User: How does this antibody Fv sit on its target, threonine synthase?

Target, possibly a single domain: MKLLMCLNCNDVFSLDMYEKGCSCGRSKGKYINQQLAEYTGEFALPLGFTNSSLIQAIKHQPNEGMGKEFTAFVIPKNCETFFKRF

Starting design: VH: EVQLVESGGGLVQPGGSLRLSCAASEFTISTSHMSWVRQAPGKGLEWVSVIIPSGVTSYADSVKGRFTISRDNSKNTLYLQMNSLRAEDTGVYYCARRDVDDKEYWGQGTLVTVSS VL: DIQMTQSPSSLSASVGDRVTITCQASQDKMIDVNWYQQKPGKAPKLLIFDTSVLQTGVPSRFSASGSGTDFTFTISSLQPEDIATYYCHQSLGGRITFGQGTRLEIK

The two are predicted to dock like this:
Amino acid sequence: MKLLMCLNCNDVFSLDMYEKGCSCGRSKGKYINQQLAEYTGEFALPLGFTNSSLIQAIKHQPNEGMGKEFTAFVIPKNCETFFKRF
Amino acid sequence: EVQLVESGGGLVQPGGSLRLSCAASEFTISTSHMSWVRQAPGKGLEWVSVIIPSGVTSYADSVKGRFTISRDNSKNTLYLQMNSLRAEDTGVYYCARRDVDDKEYWGQGTLVTVSS
Amino acid sequence: DIQMTQSPSSLSASVGDRVTITCQASQDKMIDVNWYQQKPGKAPKLLIFDTSVLQTGVPSRFSASGSGTDFTFTISSLQPEDIATYYCHQSLGGRITFGQGTRLEIK
């Protein structure tokens, strides 16, 4: 799953097929299709996580506390599936 | 230094075909967003087509179904196959590259003239 | 697709003048706008990207801003070498459109 973070306002949000922006409006992005996404903004930081790690965390949640962690990663500039808009 | 050199332009009759080439040096075309942009004589810029690293393509409505963008990674060359050419396709055709550091590179352009 | 309408189509100004060119999007899709300079007989050159970010090596007299449907490009003090045609550009969803261009001349 692809996420976008704005380093100016610290908002983190998921993408849709329409353009979405952070709270300050400086970072924006959308899916182009089911596999490709694009983003724009000087402060935009593309993030992702594997659905399997989230599913495992959901299955193994404790009854109380902060919950089970799952894995996210920072996406590099030259990613084929999540890239900066031209 | 990054260079883009277009070729294959010329005079063609309406309904004819041409294939434009853009030879790239100092970078690998499969890792970049590559575009074709045209300019009719004395007119403004018009986007024609783009291919992104994954191989997904997009076309302006005015050329969709007639033009095909492609690349040959072994030759490090971008192509534009132009079929069913019309007089309004006349212009200088540029290839352009945008890299991950927001630098943009353009070729010198190649002239396509569609005339009876 | 989003149409980009530039104003004015042509502009005559003196060296040292402040020059402003505007670009209007046909729809508010939260786009970002790039600005290009094209000198006669040359390929276009990217001056400004992401609505307001100057490309490396572009003089600080160039600036741009905007949001929604309204975008502006400004030369704070016109220089003789700034004679060119200027274009706005957007690329939402891999669908690229340019403005019609603004031809800038020195009086």

Reply: The structures are modeled, so every binding effect is a prediction rather than a measurement. Numbering is sequential along each chain.

Heavy-chain His33, Ile52, Val56 and Arg98 cover a hydrophobic patch formed by target Leu36, Phe83 and Phe86. Salt bridges link heavy-chain Asp101 to target Lys77, light-chain Asp32 to target Lys28, and both heavy-chain Asp102 and light-chain Asp50 to target Lys84.

User: What does light-chain Asp50 to Arg do?

Reply: Computed binding goes down sharply. This CDR-L2 aspartate pairs with target Lys84 and hydrogen-bonds to Thr40. The variant has no reliable pose, but arginine probably turns attraction to the lysine into repulsion.

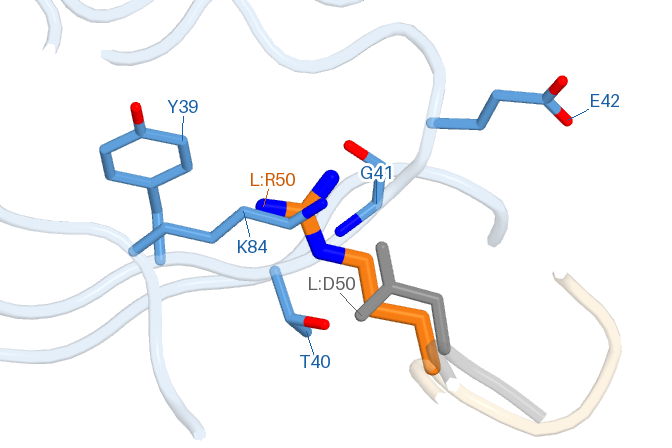
Light-chain Asp50 to Arg, overlaid on the earlier pose near target Thr40 and Lys84, with the old side chain gray, the new orange and the target blue. Throughout, dashed lines are the polar contacts of just the one model drawn; the text follows the consensus of the predictions, so the two can differ.

User: And heavy-chain Asp101 to Trp with light-chain Met30 to His?

Reply: This is expected to be a much weaker binder. It removes the CDR-H3 charge facing target Lys77 and the CDR-L1 methionine lying against target Glu19 and Lys28. The new contacts are uncertain, and neither change can be singled out.

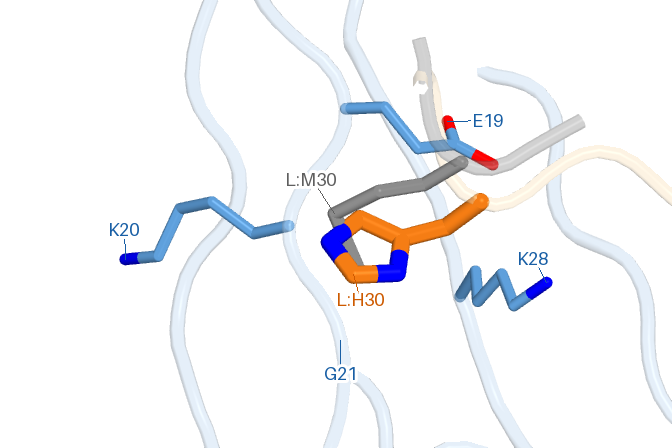
Light-chain Met30 to His, overlaid on the earlier pose near target Glu19 and Lys28.

User: What about heavy-chain Pro53 to Arg with light-chain Leu92 to His?

Reply: Computed binding goes up greatly, making this the current lead. In CDR-H2, proline only grazes target Glu80, whereas arginine rests against Asn78. In CDR-L3, histidine trades leucine's packing on target Glu19 and Lys30 for a hydrogen bond to Glu19. Polar side chains may suit these polar surfaces, although some light-chain hydrogen bonds disappear elsewhere and the credit cannot be divided.

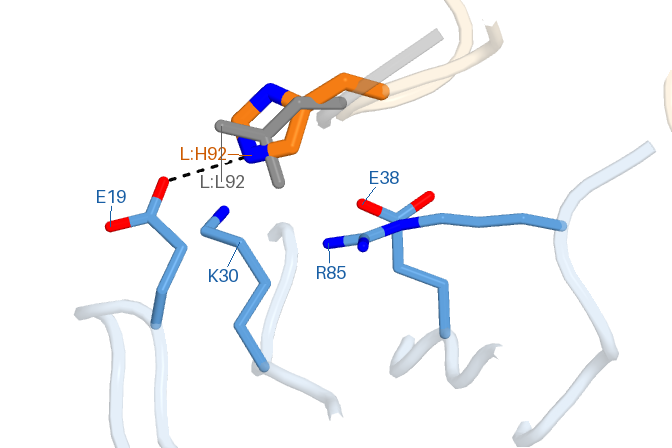
Light-chain Leu92 to His beside target Glu19 and Lys30.

User: How about heavy-chain Arg98 to Ile with light-chain Ser91 to Asp?

Reply: Against the current lead, computed binding goes down steeply. Both original residues touch target Phe86, and the variant cannot be placed with confidence. Burying a charge beside that ring may be costly, but either change could be responsible.

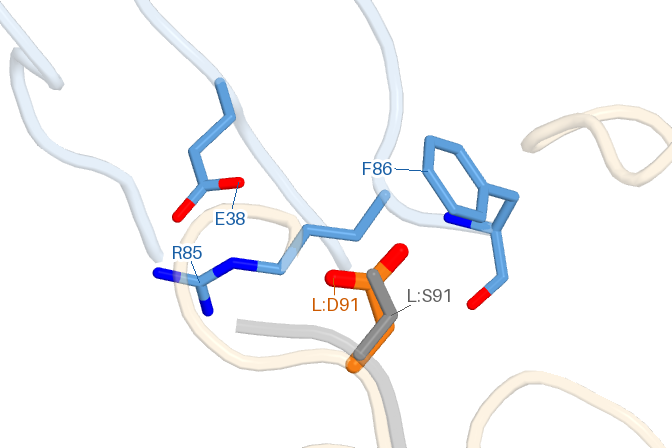
Light-chain Ser91 to Asp, overlaid on the earlier pose near target Arg85 and Phe86.

User: What if heavy-chain Ile52 to Tyr accompanies light-chain Asp50 to Arg?

Reply: A far weaker binder is expected. Ile52 contacts target Leu36, Phe83 and Phe86, while Asp50 pairs with target Lys84; their replacements have no dependable placement. The arginine alone harms the starting design, so tyrosine's effect is unclear.

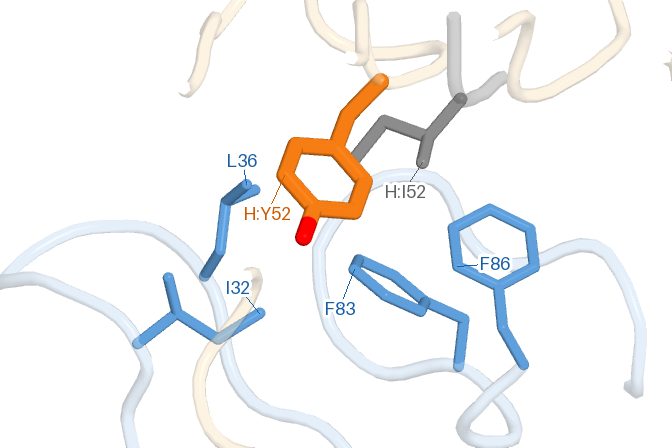
Heavy-chain Ile52 to Tyr among target Leu36, Phe83 and Phe86.

User: And heavy-chain Ile52 to Phe alone?

Reply: Computed binding goes down. The ring keeps this CDR-H2 position's contacts with target Phe83 and Phe86 but loses Leu36, suggesting that branched isoleucine fits the patch better.

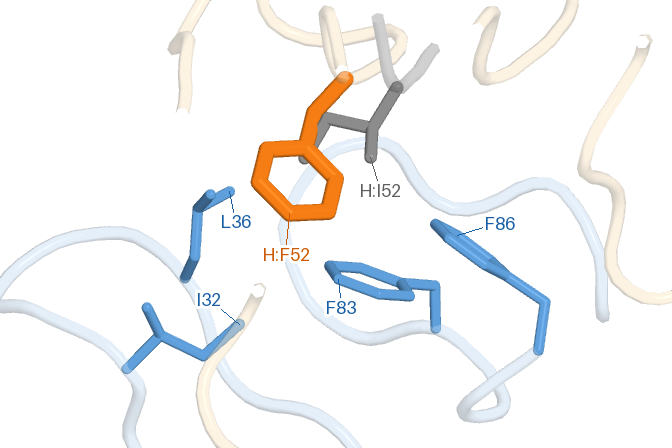
Heavy-chain Ile52 to Phe among target Leu36, Phe83 and Phe86.

User: What does heavy-chain Arg98 to Trp do?

Reply: Predicted binding is about the same, so arginine stays. Either CDR-H3 side chain lies against target Phe86, suggesting that packing matters more here than charge. Light-chain Ser91 regains a hydrogen bond to that residue's backbone without evident benefit.

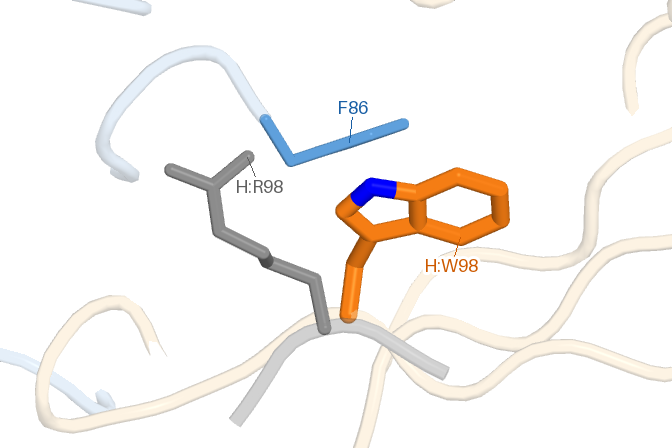
Heavy-chain Arg98 to Trp beside target Phe86.

User: And heavy-chain Val100 to Ser?

Reply: Computed binding holds steady, and valine is kept. Valine touches target Lys77 and Asn78, serine only Lys77, so the lost CDR-H3 contact seems to contribute little.

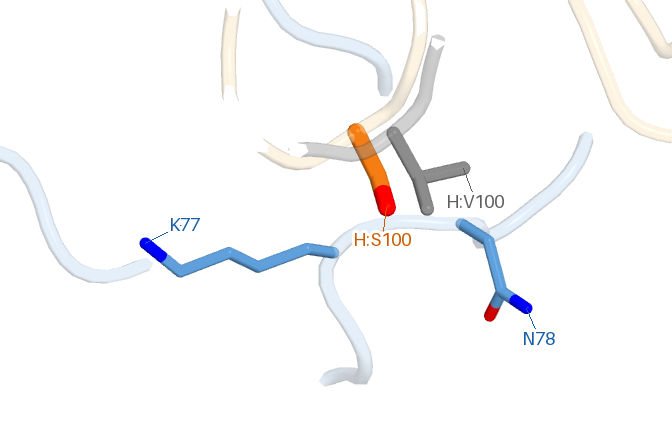
Heavy-chain Val100 to Ser beside target Lys77 and Asn78.

User: How does heavy-chain Val56 to Phe fare?

Reply: This step leaves predicted binding essentially level and is not carried forward. In the current lead, valine only brushes target Leu36, while phenylalanine reaches both Ile32 and Leu36. The contacts do not explain why this brings no gain.

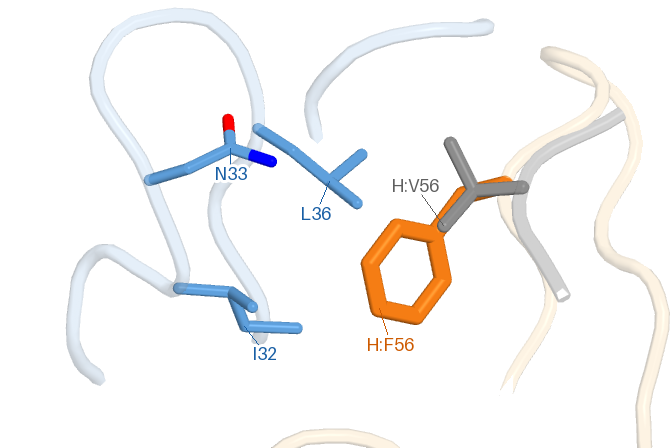
Heavy-chain Val56 to Phe near target Ile32 and Leu36.

User: What about heavy-chain Asp102 to Asn with light-chain Lys29 to Ile?

Reply: The pair is expected to bind much more weakly. Neutral asparagine cannot keep aspartate's salt bridge to target Lys84, whereas the replaced lysine hardly reaches target Glu19 and Arg85. The lost bridge is a plausible cause, but the changes come together and yield no trustworthy pose.

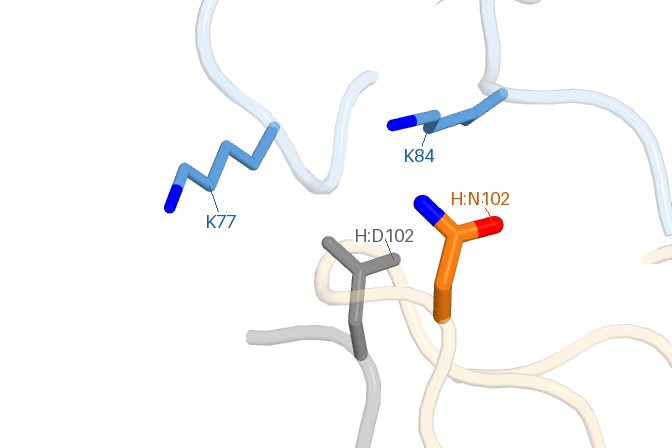
Heavy-chain Asp102 to Asn near target Lys77 and Lys84.

User: And light-chain Met30 to His by itself?

Reply: It is expected to be a weaker binder. Histidine still meets target Glu19 and Lys28 but loses Lys20 and a backbone hydrogen bond to Arg85. Flexible methionine may follow those long side chains better than a rigid ring does.

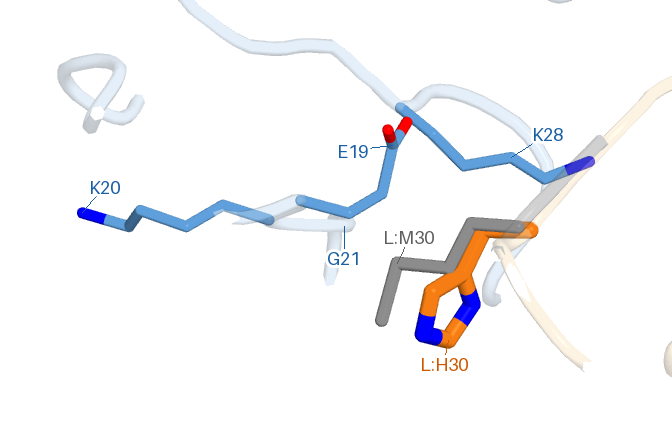
Light-chain Met30 to His near target Glu19, Lys20 and Lys28.

User: What does light-chain Gly94 to Leu do?

Reply: Computed binding goes up, and the change joins the current lead. Glycine in CDR-L3 scarcely contacts target Ile32 and Glu38, while leucine settles against Ile32, Phe83 and Phe86. It probably buries more of the hydrophobic patch that the heavy chain partly covers.

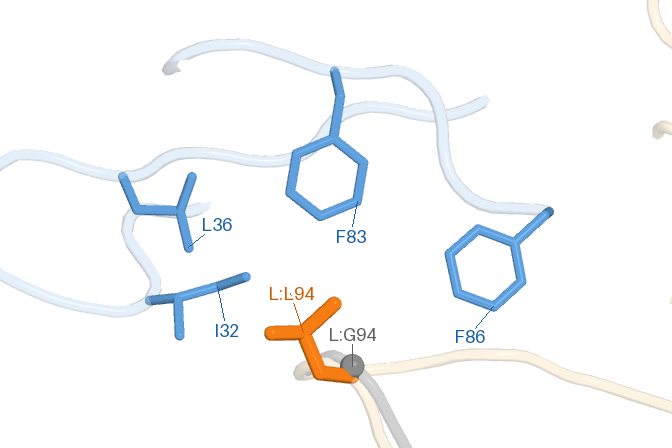
Light-chain Gly94 to Leu among target Ile32, Phe83 and Phe86.

User: And heavy-chain Ser54 to Gly?

Reply: Predicted binding hardly moves, so serine remains. Glycine gives up most of this CDR-H2 position's contact with target Glu80, but heavy-chain Arg53 now reaches that residue, perhaps compensating.

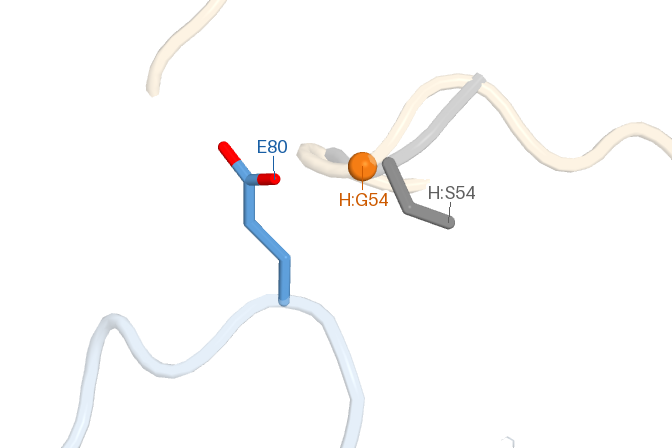
Heavy-chain Ser54 to Gly beside target Glu80.

User: How about light-chain Asp32 to Glu with light-chain Ser91 to Ala?

Reply: Computed binding goes down a long way. Glutamate keeps the salt bridge to target Lys28 but loses aspartate's hydrogen bonds to Thr40 and the Gly41 backbone. Alanine retains target Phe86 and adds Arg85. Light-chain Ile31 and Asn34 also lose hydrogen bonds, though others form. The longer acid may unsettle CDR-L1, but this step does not isolate it.

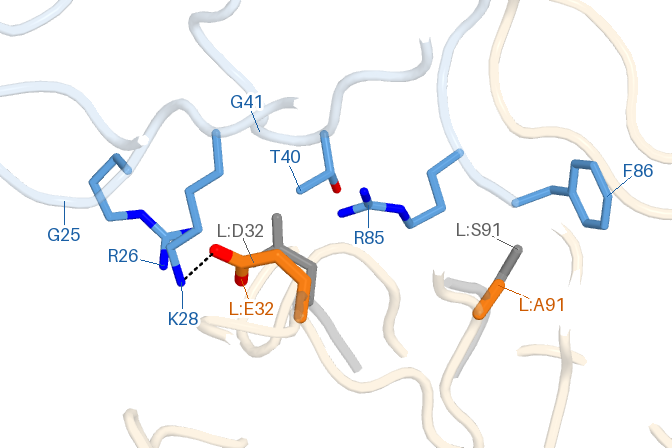
Light-chain Asp32 to Glu and Ser91 to Ala near target Lys28, Thr40, Arg85 and Phe86.

User: What about heavy-chain Val56 to Thr?

Reply: No real difference in binding is expected, and valine stays. The similarly shaped side chains both contact target Leu36. Together with the phenylalanine result, this suggests a tolerant position.

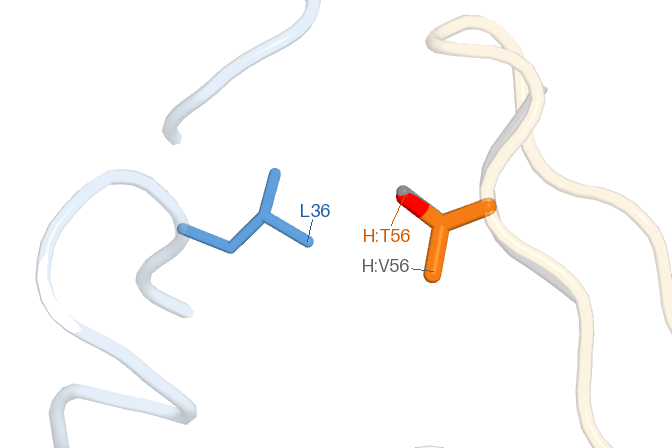
Heavy-chain Val56 to Thr beside target Leu36.

User: And heavy-chain Ile52 to Lys?

Reply: That is expected to give a weaker binder. Lysine keeps target Phe83 but loses Leu36 and Phe86, and heavy-chain His33 and Val50 also lose touch with that Phe86. A charged tip probably suits this hydrophobic patch poorly.

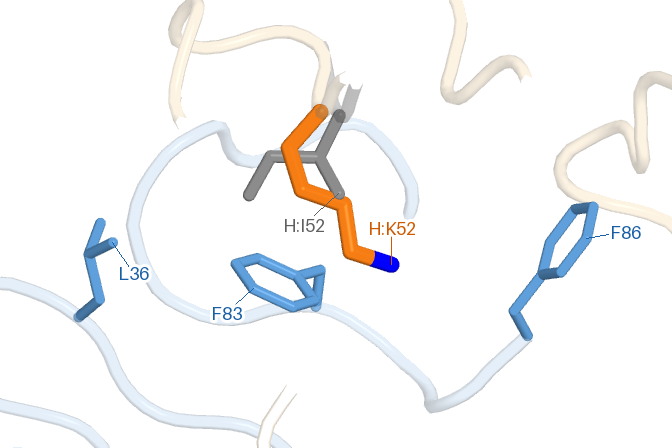
Heavy-chain Ile52 to Lys among target Leu36, Phe83 and Phe86.

User: Which design comes out best, and what does this target want?

Reply: The best carries heavy-chain Pro53 to Arg, light-chain Leu92 to His and light-chain Gly94 to Leu. It is expected to be a much stronger binder than the start, with moderate confidence in its modeled interface.

Final design: VH: EVQLVESGGGLVQPGGSLRLSCAASEFTISTSHMSWVRQAPGKGLEWVSVIIRSGVTSYADSVKGRFTISRDNSKNTLYLQMNSLRAEDTGVYYCARRDVDDKEYWGQGTLVTVSS VL: DIQMTQSPSSLSASVGDRVTITCQASQDKMIDVNWYQQKPGKAPKLLIFDTSVLQTGVPSRFSASGSGTDFTFTISSLQPEDIATYYCHQSHGLRITFGQGTRLEIK

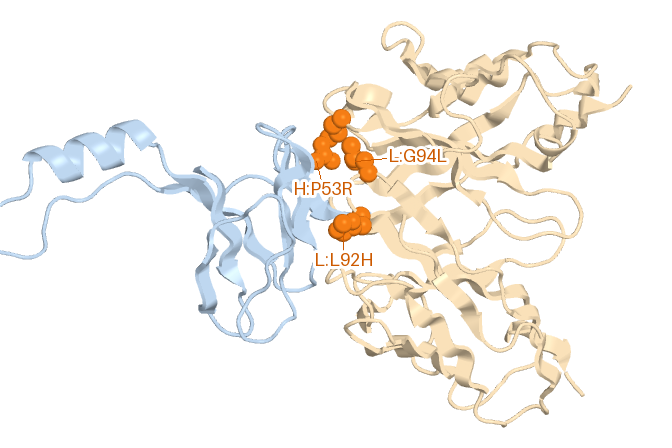
The final complex, with the target pale blue, the binder pale orange and the changed side chains as orange spheres.

The predictions favor aliphatic side chains at heavy-chain Ile52 and light-chain Leu94, covering target Phe83, Phe86 and their hydrophobic neighbors. Around that core, they favor keeping aspartates facing target lysines, most clearly light-chain Asp50. Support for light-chain Asp32 and heavy-chain Asp101 and Asp102 comes only from paired changes. Flexible light-chain Met30 is also preferred, as is the polar combination of heavy-chain Arg53 and light-chain His92.

Heavy-chain positions 54, 56, 98 and 100 tolerate the single changes tried. The predictions argue against reversing the charge at light-chain 50, placing histidine at light-chain 30, or putting an aromatic ring or a positive charge at heavy-chain 52.